A phenylalanine on a helix near the target's N terminus is the landmark of this site, with side chains from two binder helices gathered around its ring. The target is an O-methyltransferase from Acrobeloides nanus, possibly a single domain of it, and its partner is a 79-residue minibinder.

Target sequence: MLSAPEILQFGKNFIQFIGAKRVLDIGTFTGSSALAWALAVPSDGEVISMDVQHETLNAIGKQIIDKRPEISKKIKFELRPATETLDNLIEKGEAGKFDFAFIDADKINYPIYYTKSMELLRPGGVIFVDNALWHGKVVTEPDGDDDTRAIAKCNDLISNDPASTNVTVNERT

Starting binder: QFVFVMDSSDEVIDLLVRIIGDMKKKYFKNEERRKRFAKFLRSSIKLVKKIIKRNGGNSKRLRRSLKKLEKILKEVESY

Backbone model:
């Protein structure tokens, strides 16, 4: 089984491989993902980390991040709905100017997060969509709860997206 | 763009390797990109080996994925 630290390590490997400088981090939570991306981007890199609350970030990740100015200078923590931050970036003309995106947030909004992230990513950019607990339910219970339906919709968007080079578990069915 | 749907299953690694194989096609022609791809492959192989060890070495799927990565690396390094 693949653990959360291992998912982050794969993400860091991809960031370094594609030379990513500008990263979208949708879902801040503890700040672990933002820290991982900031460690992997160069000194002039940028991580925009998005969440509607910072209680968990302040309790856990900020205590580590704030001790390292060379890391913290790369991270912008946005305390607002991720859709607002993503829309502001698009309105500012940043479409196609990001390199890597990570989605690990409220599942209901995954279709929206995917669509806006793909608009902001450059050709050849990489996006990780974290749905580790839902793969079995999406296949066996695609019409179950709202979260399962949203992830199923997101997987369908990904599978049908001509801009996307992907392989999903749902293709088995 | 390259889209990775991540979960905790061993199958995710096999899916990653398939996409990595497709990336080979885009990165093989340029020597600098080929070197970066080789470094990425070595790091990914190390990570998969660590996952296999943590799981007691019993996953045939993970071992198959590792062999695919090692084959890709050999092709890249011998080009």
């Amino acid at each position: 089984m693949l653990s959360a630290p291992e998912i982050l390590q794969f993400g860091k490997n991809f960031i370094q491989f594609i030379g990513a400088k500008r990263v979208l981090d949708i879902g801040t939570f503890t700040g672990s993902s933002a820290l991982a991306w900031a460690l992997a981007v160069p000194s002039d890199g940028e991580v925009i980390s998005m969440d509607v609350q910072h209680e968990t970030l302040n309790a856990i990740g900020k205590q580590i991040i704030d001790k390292r100015p060379e890391i913290s200078k790369k991270i912008k923590f946005e305390l607002r709905p991720a859709t607002e931050t993503l829309d502001n970036l698009i309105e500012k003309g940043e479409a196609g100017k990001f390199d890597f995106a990570f989605i690990d947030a409220d599942k209901i909004n995954y279709p929206i997060y995917y669509t806006k992230s793909m608009e902001l990513l450059r050709p050849g950019g990489v996006i990780f969509v974290d749905n580790a607990l839902w793969h079995g339910k999406v296949v066996t219970e695609p019409d179950g709860d709202d979260d399962t339906r949203a992830i199923a919709k997101c997987n369908d968007l990904i599978s049908n997206d001509p801009a996307s080079t992907n392989v999903t578990v749902n293709e088995r069915t | 763009q390259f889209v990775f749907v991540m979960d905790s299953s061993d199958e995710v690694i096999d899916l990653l390797v398939r996409i990595i194989g497709d990336m080979k096609k885009k990165y093989f022609k340029n020597e600098e990109r080929r070197k970066r791809f080789a470094k990425f492959l070595r790091s990914s192989i190390k990570l998969v080996k660590k996952i296999i060890k943590r799981n007691g070495g019993n996953s045939k799927r993970l071992r198959r994925s590792l062999k695919k990565l090692e084959k890709i690396l050999k092709e890249v390094e011998s080009y």

That phenylalanine is the target's F17, which shares a helix face with F10 and F14. Nearby, the binder's opening strand pairs with the target's strand around I127 and V129. All structures and binding effects described here are predicted by a model, and none is an experimental observation. Each mutant is compared with the working design, the best so far, which it replaces only if superior.

The mutation Q1->P, at the tip of the binder's strand, leaves the score about level. Glutamine donates hydrogen bonds to the backbone of target M118, L121 and R122. Proline cannot, but it still lies against M118 and L121, reaches P123 and keeps a backbone bond to T165. The lost bonds appear dispensable, and the working design stays as it is.

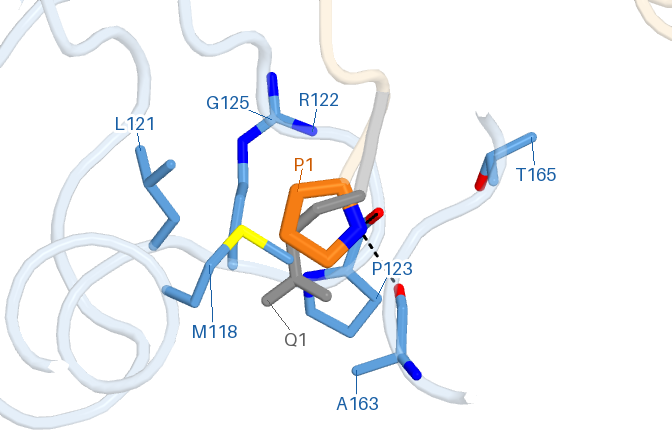
Q1->P beside target M118, L121, R122 and T165, with the old side chain gray, the new one orange and target residues blue. The close-ups each come from a single predicted structure, whose polar contacts are dashed; only those that persist from model to model count as bonds in the text.

A mutant combining F4->L in the strand, I19->L in the first helix and F40->V in the second is inferior by the score. Binder position 4 keeps its strand pairing but lets go of target V126, while position 19 trades target N166 for F14. Position 40 loses target F14 and picks up Q16. Two aromatic rings vanish together, so this mutant cannot assign the cost to one mutation.

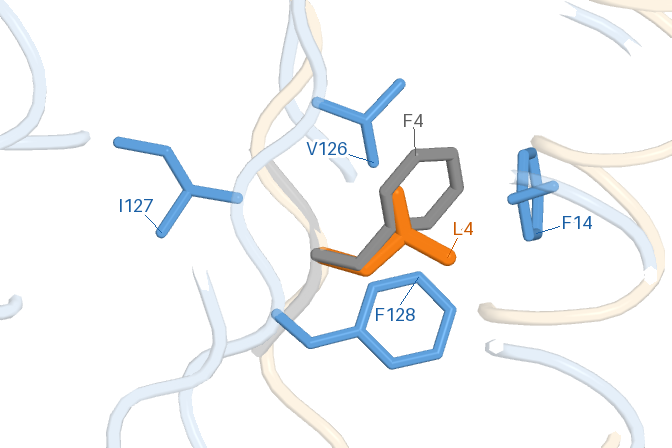
F4->L among target F14, V126, I127 and F128.

Taken alone, F40->V is also inferior. The binder's phenylalanine spans target N13, F14 and F17, whereas valine meets N13, Q16 and F17. The short side chain probably leaves the space beside F14 poorly filled, and this mutation could account for at least part of the triple mutant's decline.

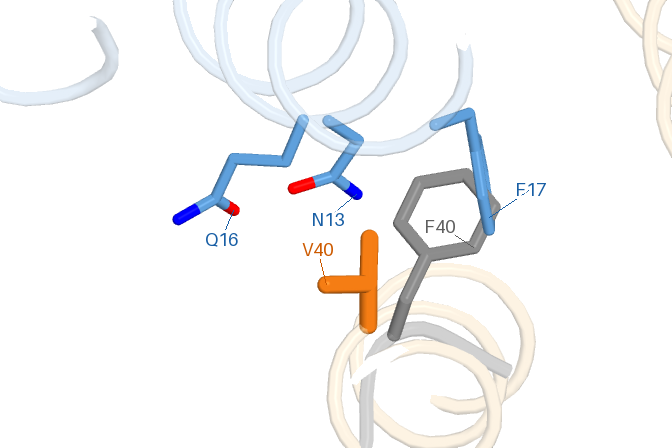
F40->V near target N13, Q16 and F17, with the old binder laid onto the new pose.

With F40->I, the score again marks the mutant as inferior. Isoleucine offers one more carbon than valine, yet it makes the same exchange of target F14 for Q16. Binder S44 gains a hydrogen bond to target N13, while R36 loses one to the backbone of target F17. Hydrophobicity alone seems insufficient here, and the reach and flat face of a ring probably matter.

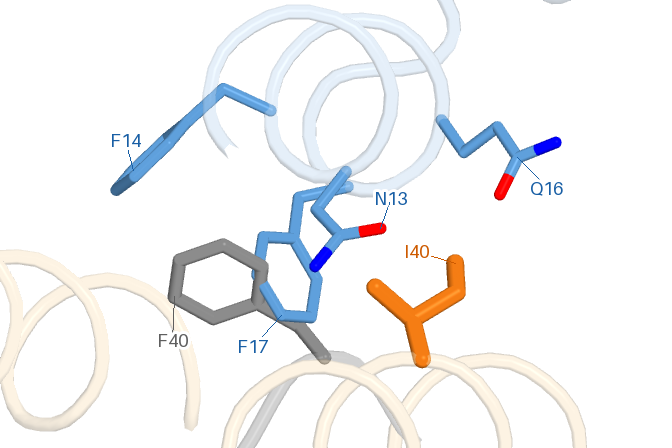
F40->I beside target N13, F14, Q16 and F17.

Together, D7->V and S8->I in the loop after the strand and R54->E in the second helix give an inferior mutant. The pose shifts: the new valine leaves target A132 and makes little contact, while the isoleucine settles against target I7, F128, V129 and D130. At position 54, a salt bridge with target E6 gives way to two neighboring negative charges. Repulsion is a plausible cost, though it cannot be separated from the loop changes.

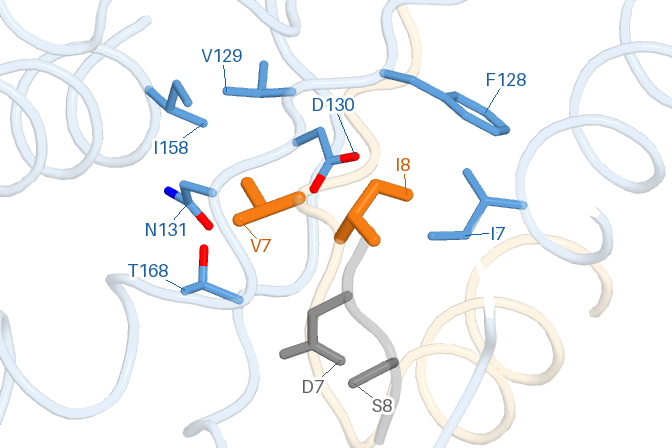
D7->V and S8->I near target I7, F128, V129 and D130, with the old binder laid onto the new pose.

The single mutation R54->Y proves inferior by the score. Arginine both pairs with target E6 and donates a hydrogen bond to the backbone of target M1. Tyrosine is uncharged and only grazes E6, which suggests that losing these polar interactions is costly even without repulsion.

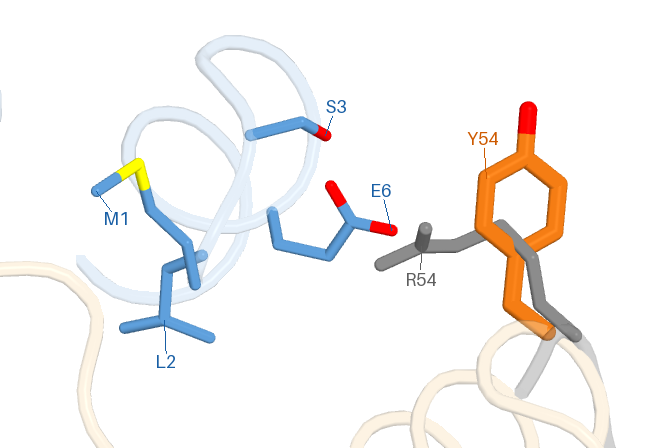
R54->Y near target M1, L2, S3 and E6.

One helical turn away, I51->F yields an inferior mutant. Phenylalanine keeps the isoleucine's contact with target E6 and adds one with L2, so the contacts do not explain the decline. The ring may simply fit this space awkwardly.

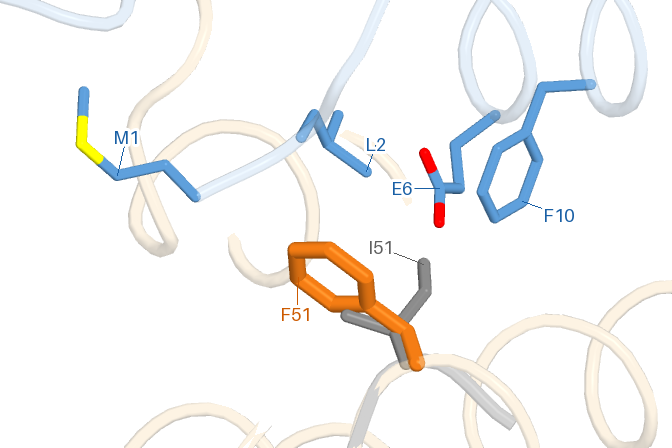
I51->F among target M1, L2, E6 and F10.

The score finds little to choose between R54->K and the working design. Lysine gives up the hydrogen bond to target M1 but preserves the salt bridge to E6. Read alongside tyrosine and glutamate, this points to positive charge as the useful feature of position 54. Arginine stays in place.

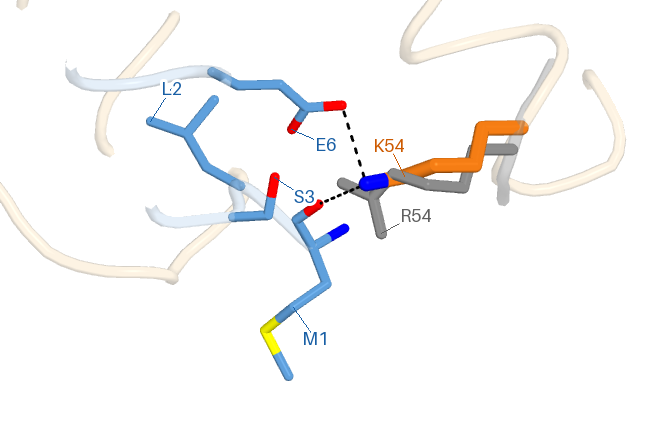
R54->K near target M1, L2, S3 and E6.

The mutant carrying D7->N in the loop, with F40->W and S44->D in the second helix, is far inferior by the score. The model cannot place it reliably, so no new contacts can be read. Tryptophan might crowd the space by target F14 and F17, and aspartate brings a charge close to target F10, but neither explanation is tested separately.

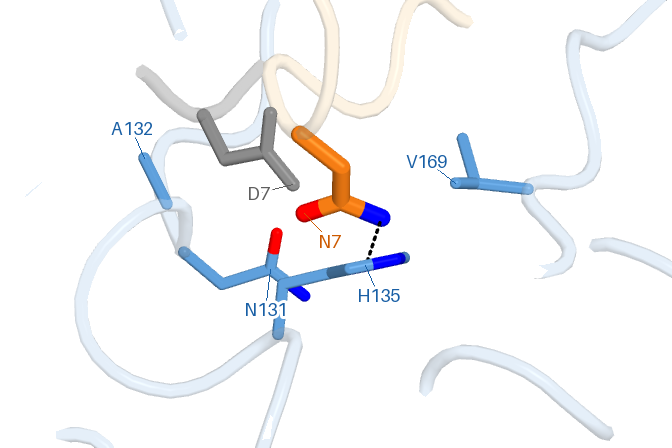
D7->N with target N131, A132, H135 and V169.

In the first helix, L15->T makes no appreciable difference to the score. Leucine touches target V167 and V169, and the smaller, more polar threonine retains only V167. This contact seems to contribute little, and the mutation is not kept.

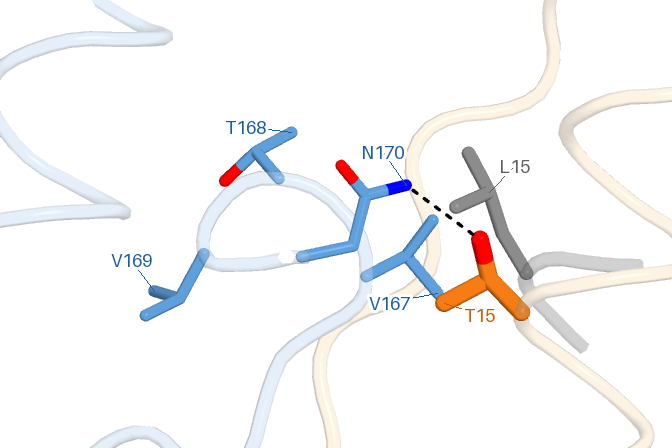
L15->T beside target V167, T168, V169 and N170.

Further along that helix, M23->R is superior by the score and enters the working design. Methionine lies against target F14 and F17, whereas arginine leaves both and merely brushes T165. Binder M6 gains contact with target V129, and binder V12 with target L2, but both gains also occur in mutants that score level. The contacts therefore offer no clear reason for the improvement.

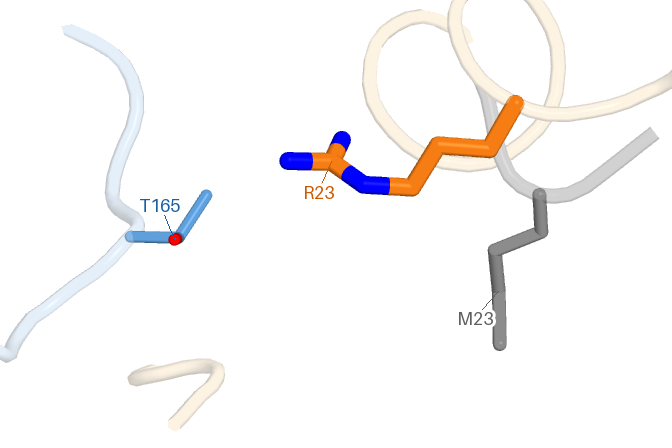
M23->R near target T165, with the old binder laid onto the new pose.

On this background, S44->N produces a superior mutant and is carried forward. Serine in the binder's second helix scarcely reaches target N13. The longer asparagine hydrogen-bonds to it and rests against both N13 and F10, while binder F4 and M6 also come into contact with target F10. Serine made a hydrogen bond to N13 in two inferior mutants, so the benefit may lie in combining that bond with closer packing.

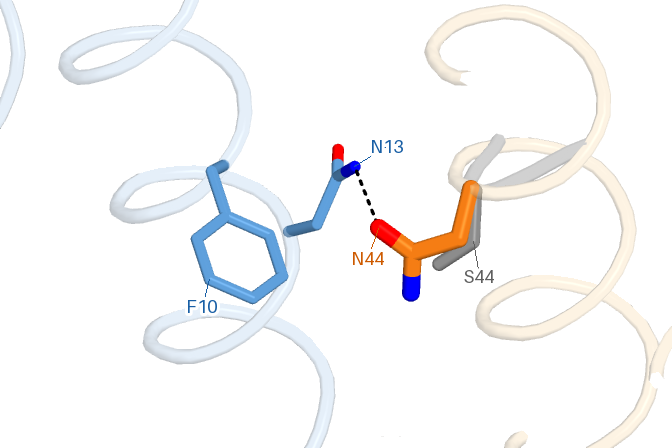
S44->N beside target F10 and N13.

Q1->P returns together with D7->G in the loop and S9->P at the start of the first helix, and the combination is superior by the score. P1 again sheds hydrogen bonds while staying against target M118 and L121. D7, which in the working design hydrogen-bonds to target H135, gives way to a glycine that makes a backbone bond with target L2. P9 keeps serine's contact with target L2 and adds M1. Glycine may ease the turn while proline steadies the start of the helix. Q1->P was neutral earlier, which hints at the other two, but no mutant isolates them. All three join the working design.

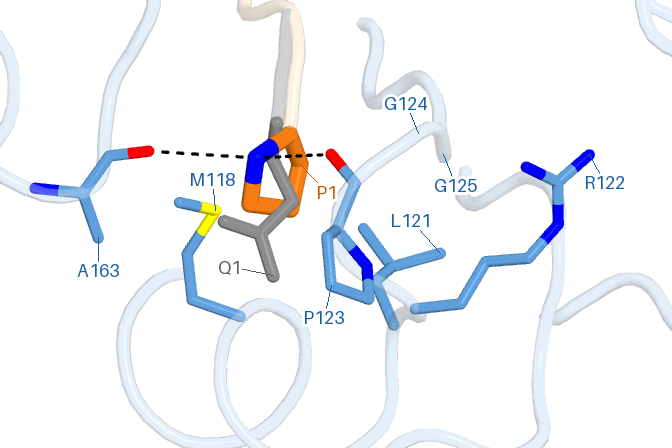
Q1->P near target M118, L121, R122 and P123.

Introducing V3->Q in the strand, with F37->L and F40->H in the second helix, gives a far inferior mutant, for which no dependable binding arrangement emerges. In the working design, V3 sits among target Y114, M118, I127 and I158, a largely nonpolar setting likely to suit glutamine poorly. Binder F37 and F40 both press on target F17. The mutations disturb both of these regions at once, and their individual costs are unknown.

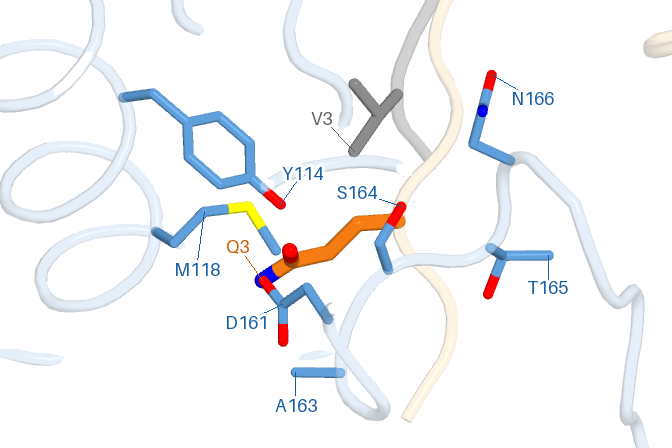
V3->Q among target Y114, M118, S164 and T165, with the mutant laid onto the earlier design's pose.

For L16->F in the first helix, the score is essentially unchanged. Both side chains touch target F10 and F14, so the ring finds no new partner, and binder M6 loses its contact with F10. Leucine is retained.

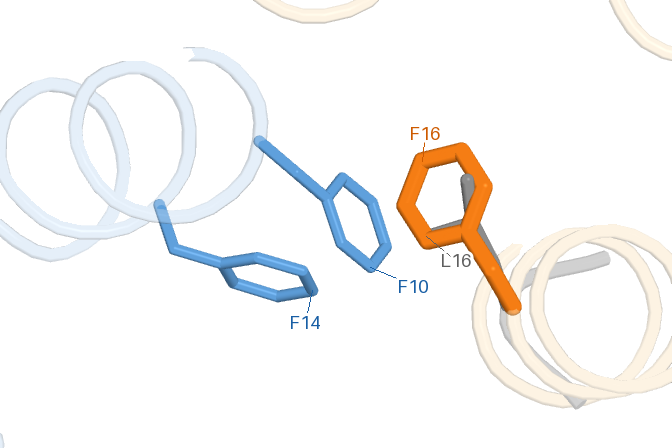
L16->F beside target F10 and F14.

The best design overall carries Q1->P, D7->G, S9->P, M23->R and S44->N. It is far superior to the starting binder by the score, and its interface is predicted with confidence.

Final binder: PFVFVMGSPDEVIDLLVRIIGDRKKKYFKNEERRKRFAKFLRSNIKLVKKIIKRNGGNSKRLRRSLKKLEKILKEVESY

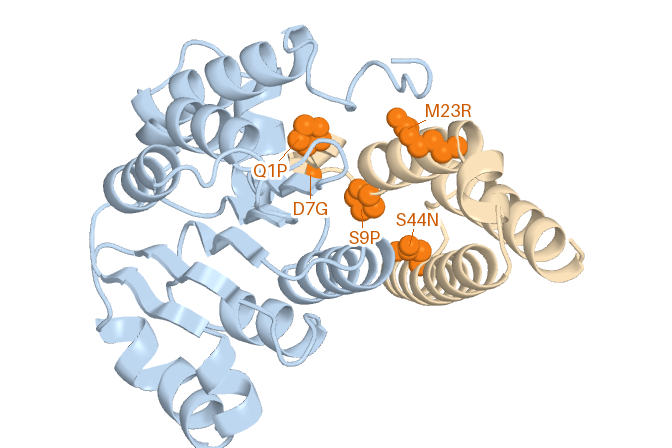
The final complex, with the target pale blue, the binder pale orange and the side chains that differ from the start as orange spheres.

The predictions favor a binder that pairs a strand with the target's sheet and covers the neighboring aromatic helix face. In the best design, binder F2, V3, F4 and M6 supply backbone bonds and nonpolar side chains, with V3 nestled beside target Y114 and M118, although none of the four is tested alone. On the helix face, the clearest preference is for phenylalanine at binder position 40, spanning target N13, F14 and F17, with Y27 and F37 also against F17. Position 44 favors asparagine, which reaches target N13 and F10, and position 54 favors a positive charge opposite target E6.

Glycine at binder position 7 and proline at 9 are favored as part of a combination, and arginine is preferred to methionine at 23 for reasons that remain unclear. Positions 1, 15 and 16 tolerate the substitutions tried. The predictions argue against valine or isoleucine at 40, phenylalanine at 51 and loss of the positive charge at 54, and they suggest caution with polar replacements at 3 or 40.